Editing a nanobody against the Halobacterial output domain-containing protein

Target, the Halobacterial output domain-containing protein: MPFRIEADFPLESDWLPPDAFTQVYVSATEAIDVALEGVEDPAFQEVRVVDAETGVVVWRSTDEAD
Starting nanobody: QVQLVESGGGLVQAGDSLRLSCAASGRTEGVLRDGWFRQALGKEREFVAVIVVSTGITYYTDSVKGRFTISRDNAKNTVYLQMNSLKPEDTAVYYCARKERGPGGTSRRGDWTTYWGQGTQVTVSS

The predicted pose of the binder on its target:
């Protein structure tokens, strides 16, 4: 299933190509890893991985407790 | 406390191949990513390739896709960049870089540490 990355703020990283945050991924694990690269503090800056076909959020960075 | 030493740069002809090596030494807190960056004269340093250590997933900048391959040898604590079909536009100083977990193995990105090598020159003549 394709997965996409969502956030309510710009995602950026010097370690990834510019379009890494706007493309879809076959693997949720890969999408999560890319999403985490784009945010400095995932506990406070929510980034999400979404099933692109259904719109369902399958993972949120803020759901992981410190 | 991690030290990175690049090797393998040089002067080559367009179409040639070259393999860069980056040997890592010192105490590690947990490797997150190893990567290669490059800086051409008069330009900003740019991302070339990264390998995510936990998954083995790799990413490349568009201009090198299909030509360059990043890999790791865990036993030697060494990361490689295989560069095939080199073009004059690939001329740059190539830097290896490593992101590591902070003290205590935390996953908070603000606590991560980035280490850089000194760079190795790659020159591709037409």
């Amino acid at each position: 299933m394709p997965f996409r990355i969502e956030a309510d703020f710009p995602l950026e990283s010097d370690w990834l190509p510019p379009d890494a945050f706007t493309q879809v991924y076959v693997s949720a694990t890969e999408a999560i890893d890319v999403a985490l690269e784009g945010v400095e503090d995932p506990a406070f800056q929510e980034v999400r991985v979404v099933d692109a076909e259904t719109g369902v959020v399958v993972w949120r960075s803020t759901d992981e407790a410190d | 406390q991690v030290q990175l030493v690049e090797s393998g740069g040089g002067l080559v002809q367009a179409g040639d191949s070259l393999r860069l090596s980056c040997a890592a030494s010192g105490r590690t807190e947990g490797v997150l990513r190893d990567g290669w960056f490059r800086q051409a004269l008069g330009k900003e340093r740019e991302f070339v390739a990264v390998i995510v250590v936990s998954t083995g997933i790799t990413y490349y900048t568009d201009s090198v896709k299909g030509r360059f391959t990043i890999s790791r040898d865990n036993a030697k604590n060494t990361v490689y960049l295989q560069m095939n079909s080199l073009k004059p536009e690939d001329t740059a100083v190539y830097y290896c870089a490593r992101k590591e977990r902070g003290p205590g193995g935390t996953s908070r990105r603000g606590d991560w540490t980035t280490y850089w090598g000194q760079g190795t020159q790659v020159t591709v003549s037409s």
Every structure and every effect described here is computed, the effects resting on how a structure prediction model scores the interface; nothing has been measured, and whether any of these designs really binds is unknown.

The first candidate carries Gly35Asn/Lys99Leu, one edit in CDR1 and one in CDR3, with nanobody residues counted sequentially along the chain. Its parent, the best design so far, is the starting nanobody, for which the model settles on no reliable placement, so the old contacts are unknown. The pair is predicted to bind worse, and the parent stays. The new placement is just as uncertain. Leucine does remove a positive charge from position 99, which may matter against an acidic target, but the contacts cannot confirm it.

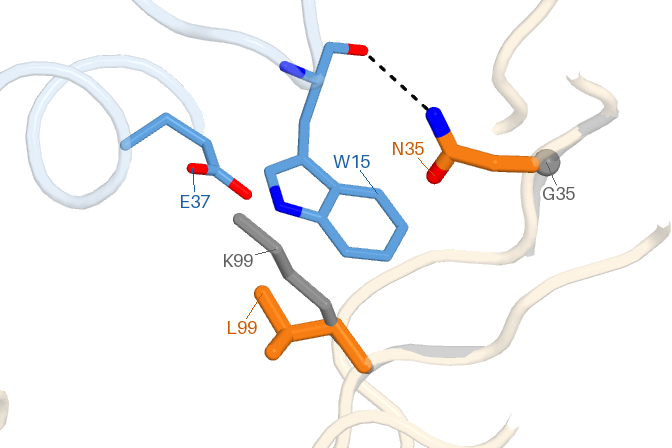
Gly35Asn and Lys99Leu near Trp15 and Glu37 of the target, with the old side chains gray, the new ones orange and the target's residues blue. These views use one predicted model apiece and draw its polar contacts as dashes; only those that persist from model to model count as bonds in the text.

The next candidate carries Arg33His/Arg108His, in CDR1 and CDR3. What the two arginines touch in the parent is again unresolved. The model computes the pair to be unfavorable, and the parent is kept. No trustworthy contacts appear for either histidine. Both edits weaken a positive charge, a plausible cost here, though the two cannot be told apart.

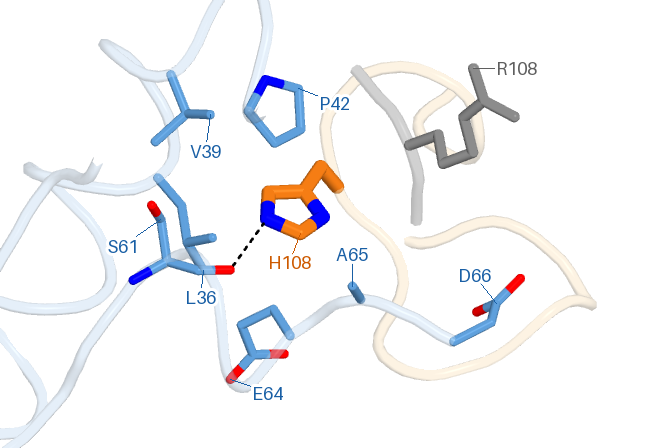
Arg108His near the target's Leu36, Pro42 and Glu64.

Lys99Arg/Ser107Leu changes two CDR3 positions, both still without dependable contacts in the parent. Together they are predicted to boost binding, and this candidate becomes the new parent. Now the model commits to an interface: Arg99 lies against the target's Trp15 and Glu37 and forms a salt bridge with Glu37, while Leu107 rests on Glu64. Arginine keeps lysine's charge and adds a broader flat group, which may suit a tryptophan beside an acid. How much each edit contributes is unknown.

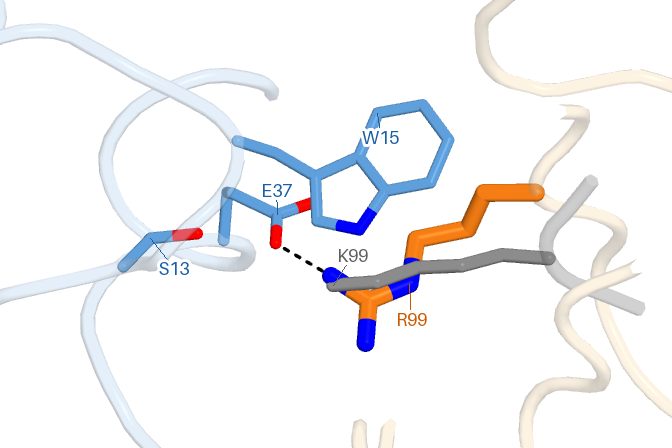
Lys99Arg near the target's Ser13, Trp15 and Glu37.

Arg33Lys/Trp112Arg comes next. In the parent, Arg33 lies on the target's Trp15 and forms salt bridges with Asp33 and Glu37, and Trp112 in CDR3 covers Leu36 and Glu37. The pair is predicted to destabilize the complex strongly, so the parent remains. The model no longer gives a reliable placement for either residue. Lysine keeps the charge at 33, so the loss of a large aromatic surface at 112 is the likelier problem, but this pair alone cannot show it.

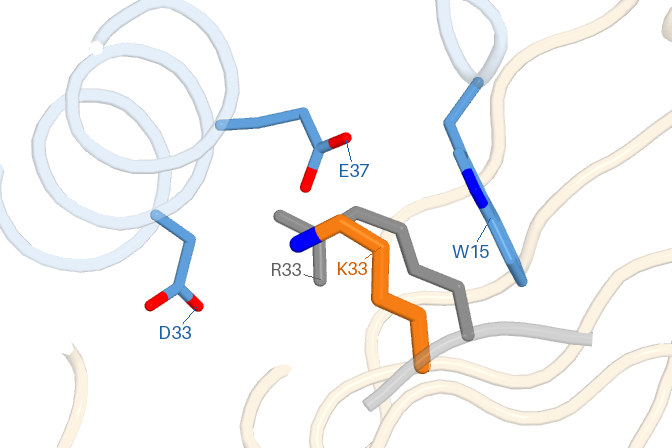
Arg33Lys near the target's Trp15, Asp33 and Glu37.

Val50Ile/Arg109Asn follows. Val50, in CDR2, touches the target's Trp15. Arg109, in CDR3, is busier: its side chain hydrogen-bonds to the backbone of Glu12 and Glu37, lies against Glu37 and Glu40, and forms a salt bridge with Glu40, while its backbone pairs with that of Glu40. The pair is predicted to be very harmful, and the parent stands. Neither new residue has a dependable contact. Asparagine is shorter and uncharged, so it cannot replace the salt bridge, a likely part of the loss.

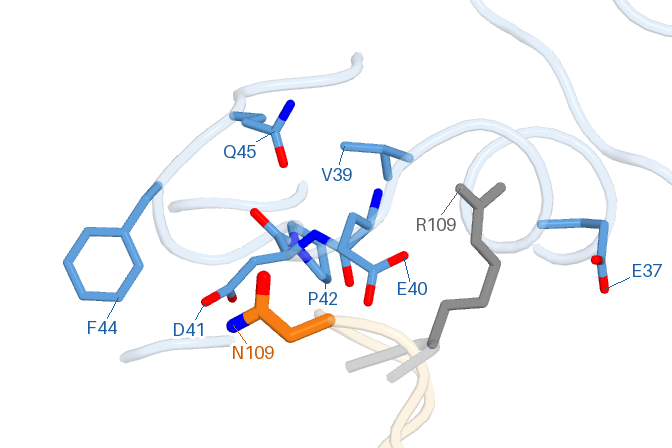
Arg109Asn near the target's Glu37, Val39 and Glu40.

Tyr59Phe is a single edit in CDR2. Tyr59 sits among the target's Leu16, Pro17, Ala20 and Tyr25 and hydrogen-bonds to Glu30. The edit is computed to be favorable, and the candidate becomes the parent. Phe59 gives up the hydrogen bond but keeps the four neighbors and adds Val34; nearby, Thr55 now touches Glu30 and Ile57 touches Tyr25. The surroundings are mostly nonpolar, so a ring without a hydroxyl probably fits them better.

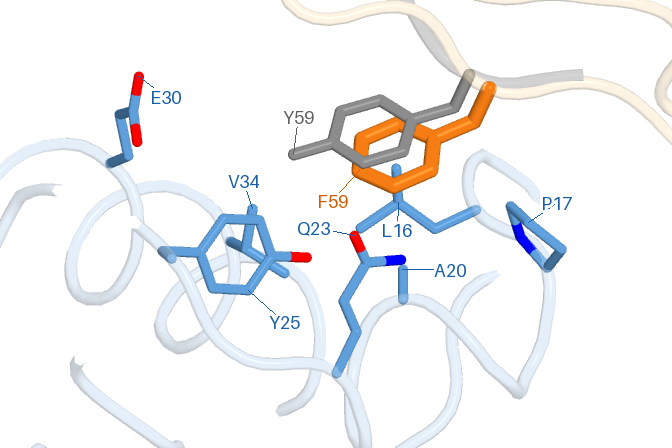
Tyr59Phe near the target's Leu16, Pro17, Tyr25, Glu30 and Val34.

Arg108Asn, also alone, replaces a CDR3 arginine that lies against the target's Asp41. It is predicted to diminish binding, and the parent is retained. Asn108 hydrogen-bonds to Asp41 and touches Pro42, and Leu107 and Arg109 pick up contacts with Leu36 and Val39. However, the backbone hydrogen bonds that Arg109 and Gly110 make to Glu40 disappear. Losing a positive charge in this acidic stretch may also count, since the new hydrogen bond does not make up the difference.

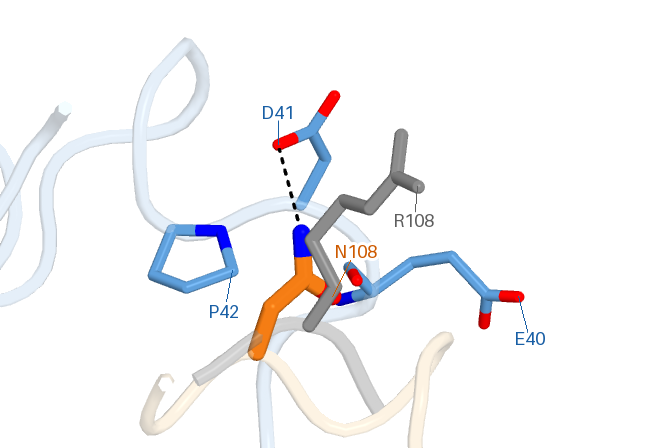
Arg108Asn near the target's Glu40, Asp41 and Pro42.

Arg33Lys now appears by itself. Arg33 touches the target's Trp15 and Glu37 and forms salt bridges with Asp33 and Glu37. With lysine the candidate is predicted to bind worse, leaving the parent in place. Lys33 keeps Trp15 and Glu37 but loses the salt bridge with Asp33. Ser54 gains a hydrogen bond to Asp33, while Lys65 loses its salt bridge with Asp19 and Arg109 its hydrogen bond to the backbone of Glu12. Lysine's single amine probably serves two acids less well than arginine's larger charged group.

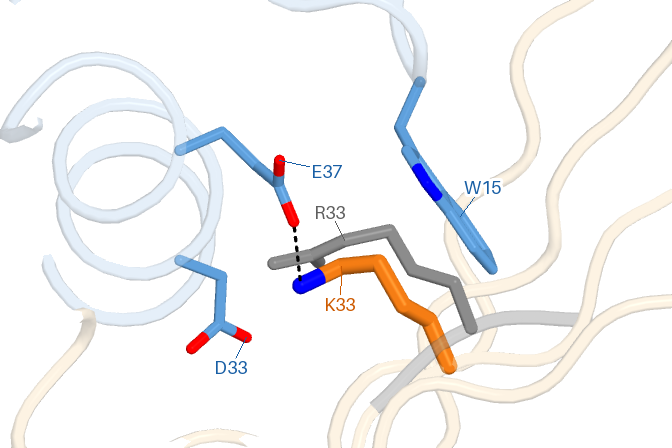
Arg33Lys, on the parent with Phe59, near the target's Trp15, Asp33 and Glu37.

Arg33Tyr/Arg109His changes two residues that both form salt bridges in the parent, Arg33 with the target's Asp33 and Glu37, and Arg109 with Glu40. The model predicts this pair to be severely harmful, and the parent stays. The contacts are far from empty: Tyr33 still touches Trp15 and hydrogen-bonds to Glu37 and to the backbone of Asp33, and His109 hydrogen-bonds to the backbone of Leu36, Glu37 and Val39. What is missing is the salt bridges, which suggests that charge matters here beyond mere contact.

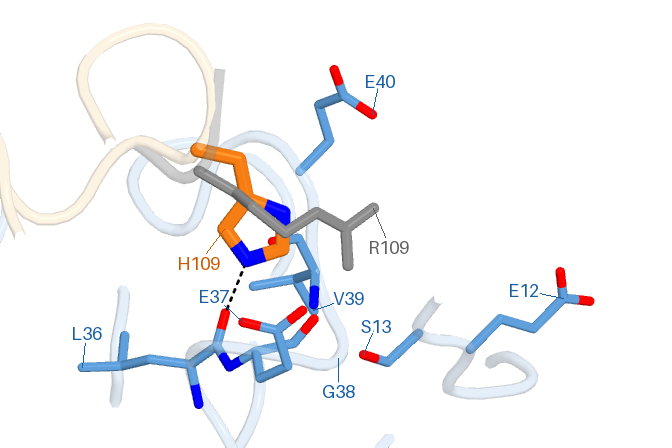
Arg109His near the target's Glu12, Leu36, Glu37, Val39 and Glu40.

Gly110Ala/Thr114Asn edits CDR3 twice. Gly110 makes a backbone hydrogen bond to the target's Glu40, and Thr114 only grazes Trp15. The pair is predicted to stabilize the complex, and it is carried forward as the new parent. Ala110 loses the hydrogen bond and keeps only a marginal contact with Glu40, whereas Asn114 now lies firmly against Trp15, and Arg33 gains a hydrogen bond to the backbone of Asp33. The larger side chain at 114 may help by covering more of Trp15, but the edits are not separated.

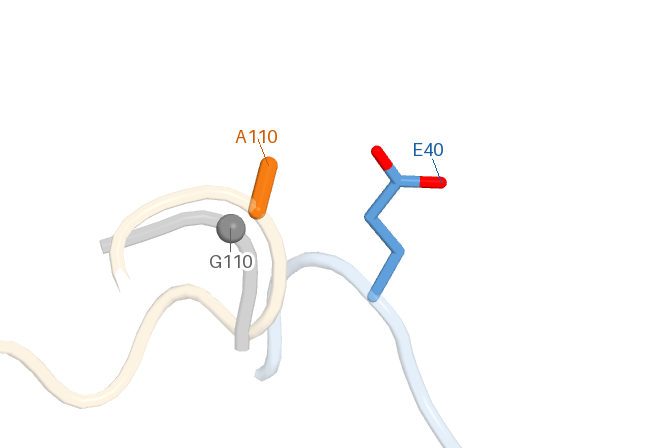
Gly110Ala near the target's Glu40.

Arg108Asn returns on this parent, where Arg108 again lies against the target's Asp41. It is computed to be unfavorable here too, and the parent is unchanged. Asn108 touches Pro42 instead of Asp41. Arg109 gains contacts with Glu37 and Val39 but loses its backbone pairing with Glu40, and Leu107 leaves Pro42. The repeat supports the same inference: a neutral side chain answers this acidic stretch less well than arginine.

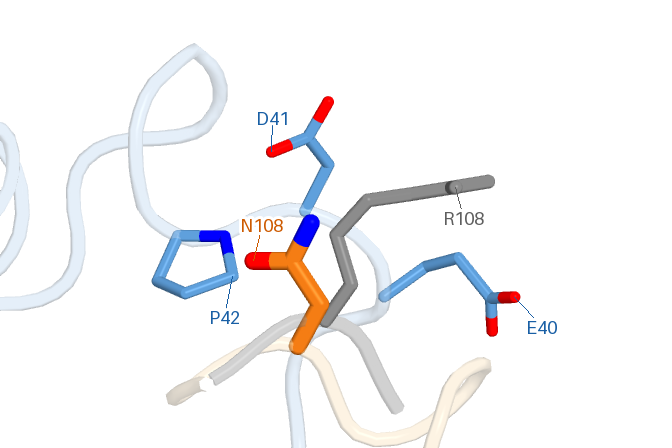
Arg108Asn, on the parent with Ala110 and Asn114, near the target's Glu40, Asp41 and Pro42.

Arg99Lys/Leu107Gln comes next. Arg99 touches the target's Trp15 and Glu37, with a salt bridge to Glu37, and Leu107 touches Pro42. Together the edits are predicted to diminish binding, so the parent holds. Lys99 keeps every listed contact of the arginine, while Gln107 moves from Pro42 to Leu36. A polar side chain against these nonpolar residues is a reasonable suspect, though lysine's share is not excluded.

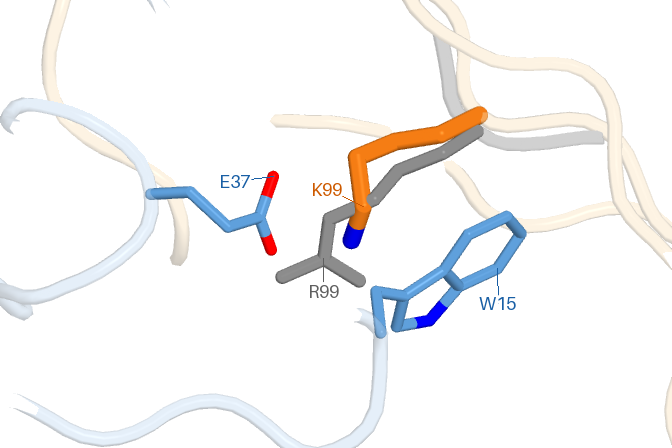
Arg99Lys near the target's Trp15 and Glu37.

Arg99Phe/Leu107Met alters the same two positions, with the same parent contacts: Arg99 on Trp15 and Glu37, Leu107 on Pro42. The candidate is predicted to bind far worse and is set aside. The model finds no dependable placement for either new residue. Phenylalanine could in principle lie on Trp15 but cannot pair with Glu37, so the missing charge is a likely cause.

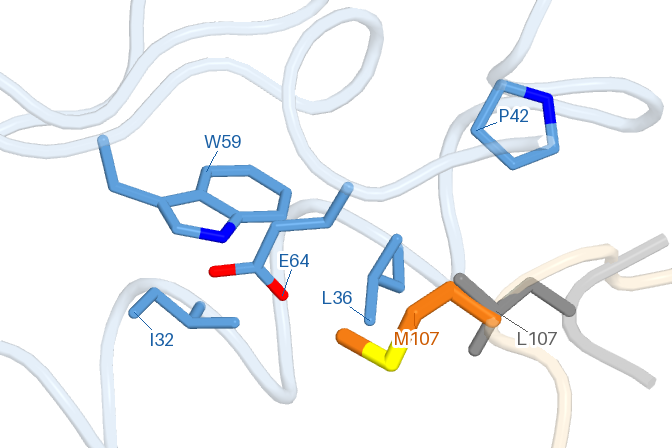
Leu107Met near the target's Leu36, Pro42, Trp59 and Glu64.

Phe59Ile/Arg108Gln is next. Phe59 is surrounded by the target's Leu16, Pro17, Ala20, Tyr25 and Val34, and Arg108 lies on Asp41. The pair is predicted to destabilize the complex badly, and the parent remains. Ile59 loses Tyr25 and Val34, Gln108 makes only faint contact with Glu40, Asp41 and Pro42, and Leu107 lets go of Pro42. Isoleucine is nonpolar but smaller than phenylalanine and not aromatic, so it probably fills the site less fully.

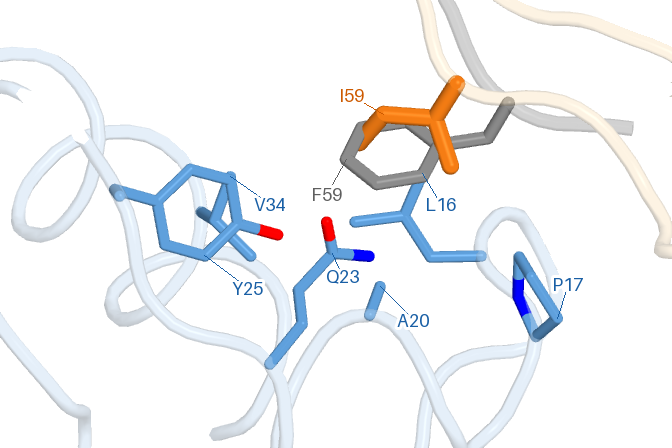
Phe59Ile near the target's Leu16, Pro17, Tyr25 and Val34.

Arg99Lys/Trp112Arg touches two residues that meet the target's Glu37: Arg99 through a salt bridge, with Trp15 alongside, and Trp112 by lying against it. The model predicts a large loss, and the parent is kept. Lys99 again preserves its contacts, and Arg112 even forms a new salt bridge with Glu37, while Leu107 loses Pro42. An extra charge pair evidently does not rescue this candidate, perhaps because the tryptophan's broad aromatic surface is gone.

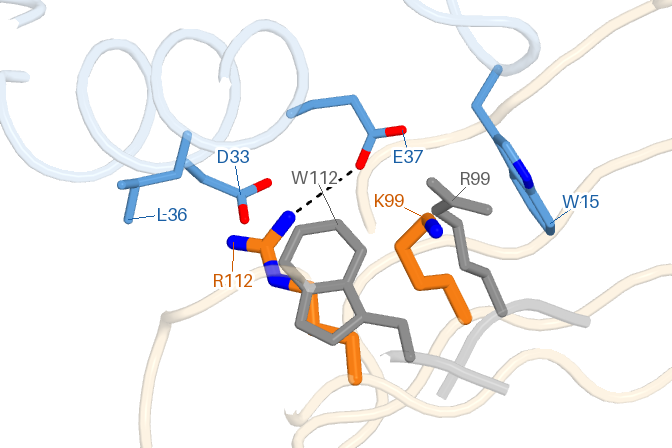
Arg99Lys and Trp112Arg near the target's Trp15, Leu36 and Glu37.

Arg33Lys/Arg109Lys swaps both arginines for lysine. Arg33 touches the target's Trp15 and Glu37, forms salt bridges with Asp33 and Glu37, and hydrogen-bonds to the backbone of Asp33; Arg109 hydrogen-bonds to the backbone of Glu12 and Glu37, touches Glu40 and pairs with its backbone. The double edit is predicted to be harmless, about level with the parent, which stays. Lys33 keeps both salt bridges, and Lys109 loses Glu12 but gains a salt bridge with Glu40. Retaining both positive charges is the likely reason.

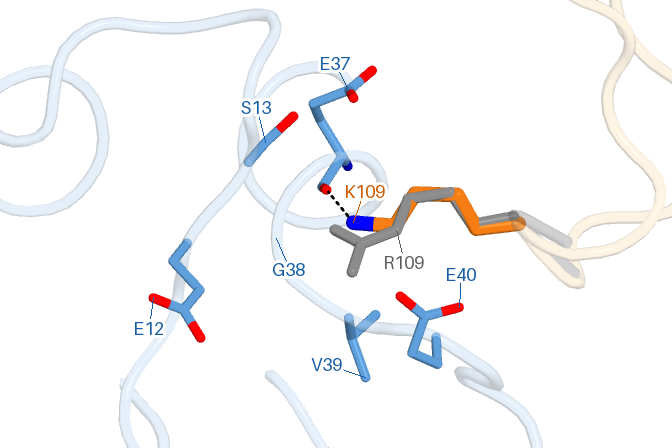
Arg109Lys near the target's Glu12, Glu37, Val39 and Glu40.

Arg33Gln/Val50Ile again starts from Arg33 with its two salt bridges, to the target's Asp33 and Glu37; Val50 makes only slight contact with Trp15 and Leu16. The pair is computed to be highly unfavorable, and the parent stands. Ile50 actually lies more fully on Trp15 and Leu16, but Gln33 keeps only Trp15 and a hydrogen bond to Glu37, and the framework's Phe47 loses Trp15. A neutral residue facing two acids is the probable weakness.

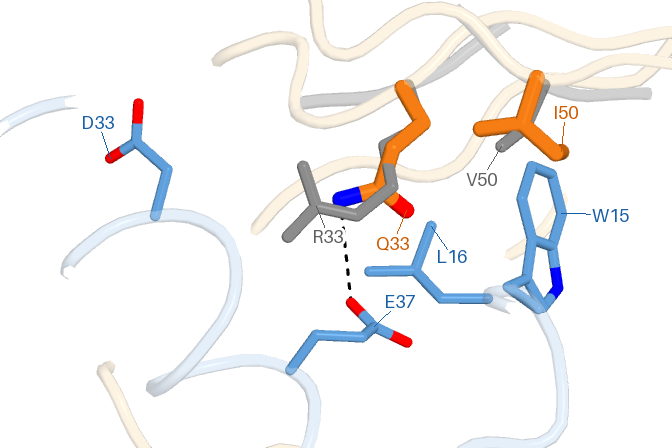
Arg33Gln and Val50Ile near the target's Trp15, Leu16, Asp33 and Glu37.

Phe59Tyr/Asn114Val restores the original tyrosine at 59, where Phe59 touches the target's Leu16, Pro17, Ala20, Tyr25 and Val34, and replaces Asn114, which lies on Trp15. The candidate is predicted to bind much worse, and the parent is retained. Tyr59 regains the hydrogen bond to Glu30 but loses Ala20 and Val34; Val114 still touches Trp15. This agrees with the earlier gain from Tyr59Phe, though valine's part in the loss is unknown.

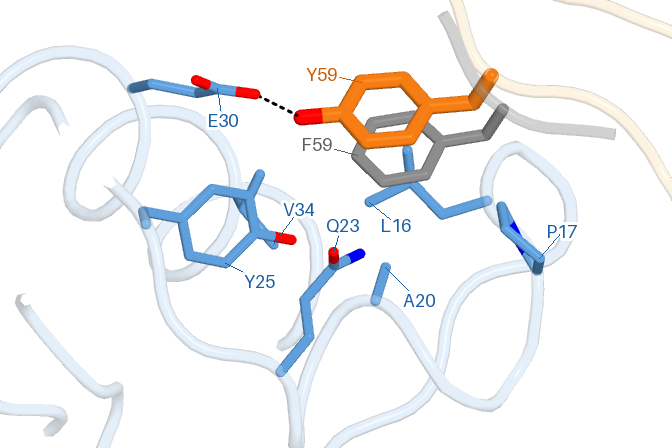
Phe59Tyr near the target's Leu16, Pro17, Tyr25, Glu30 and Val34.

Arg33Lys is tried alone once more, on a parent whose Arg33 touches the target's Trp15 and Glu37, bridges to Asp33 and Glu37, and hydrogen-bonds to the backbone of Asp33. This time it is predicted to be neutral, and the parent stays. Lys33 keeps Trp15 and the salt bridge with Glu37 but loses both links to Asp33. Val52 and Ser54 now reach Asp33, and Trp112 reaches Leu36, which may offset the loss.

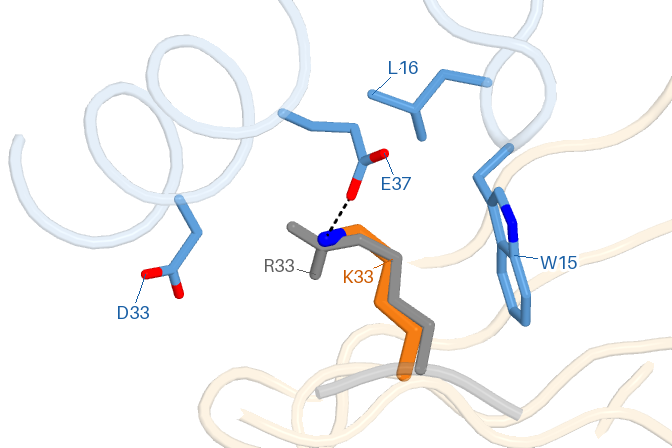
Arg33Lys, on the parent with Ala110 and Asn114, near the target's Trp15, Leu16, Asp33 and Glu37.

The best design overall is therefore the one with Lys99Arg, Ser107Leu, Tyr59Phe, Gly110Ala and Thr114Asn. It is predicted to bind far better than the starting nanobody, with an interface the model now places confidently.
Final nanobody: QVQLVESGGGLVQAGDSLRLSCAASGRTEGVLRDGWFRQALGKEREFVAVIVVSTGITFYTDSVKGRFTISRDNAKNTVYLQMNSLKPEDTAVYYCARRERGPGGTLRRADWTNYWGQGTQVTVSS

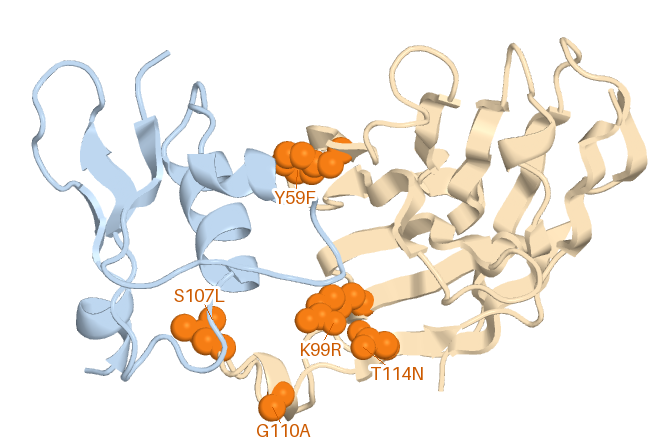
The whole final complex, with the target pale blue, the binder pale orange and the side chains that differ from the start shown as orange spheres.

What this target wants, as far as the predictions favor anything, is a binder that combines positive charge with aromatic surface. Its Asp33, Glu37 and Glu40 call for positive side chains at binder positions 33, 99 and 109. At 33, lysine ranges from harmful to neutral depending on the parent, while histidine, tyrosine and glutamine appear only in losing pairs. At 109, lysine is tolerated alongside Lys33, while asparagine and histidine occur only in pairs with large losses. At 99, arginine belongs to a winning pair, and leucine and phenylalanine to losing ones; lysine keeps the contacts, but its own effect is unresolved. At 108, beside Asp41, arginine is clearly favored over asparagine, which loses alone on two parents.

The nonpolar patch of Leu16, Pro17, Ala20, Tyr25 and Val34 favors phenylalanine at 59. Tyrosine is worse in the one clean comparison, and isoleucine falls in a poor pair. Trp15 is a second anchor, met by Phe37, Phe47, Ala97, Arg33, Arg99 and Asn114. Tryptophan at 112 looks worth keeping, since both pairs that replace it with arginine lose heavily, and leucine at 107 looks sensible beside Pro42, though it was never tested alone. The benefit of Ala110 and Asn114 is known only for the two together. The predictions advise against neutral side chains facing the acids, polar groups in the nonpolar patch, and trusting one new hydrogen bond or salt bridge to repay a lost charge or ring. One untested blemish remains: the binder's Asp62 sits near the target's Asp19, where like charges should repel.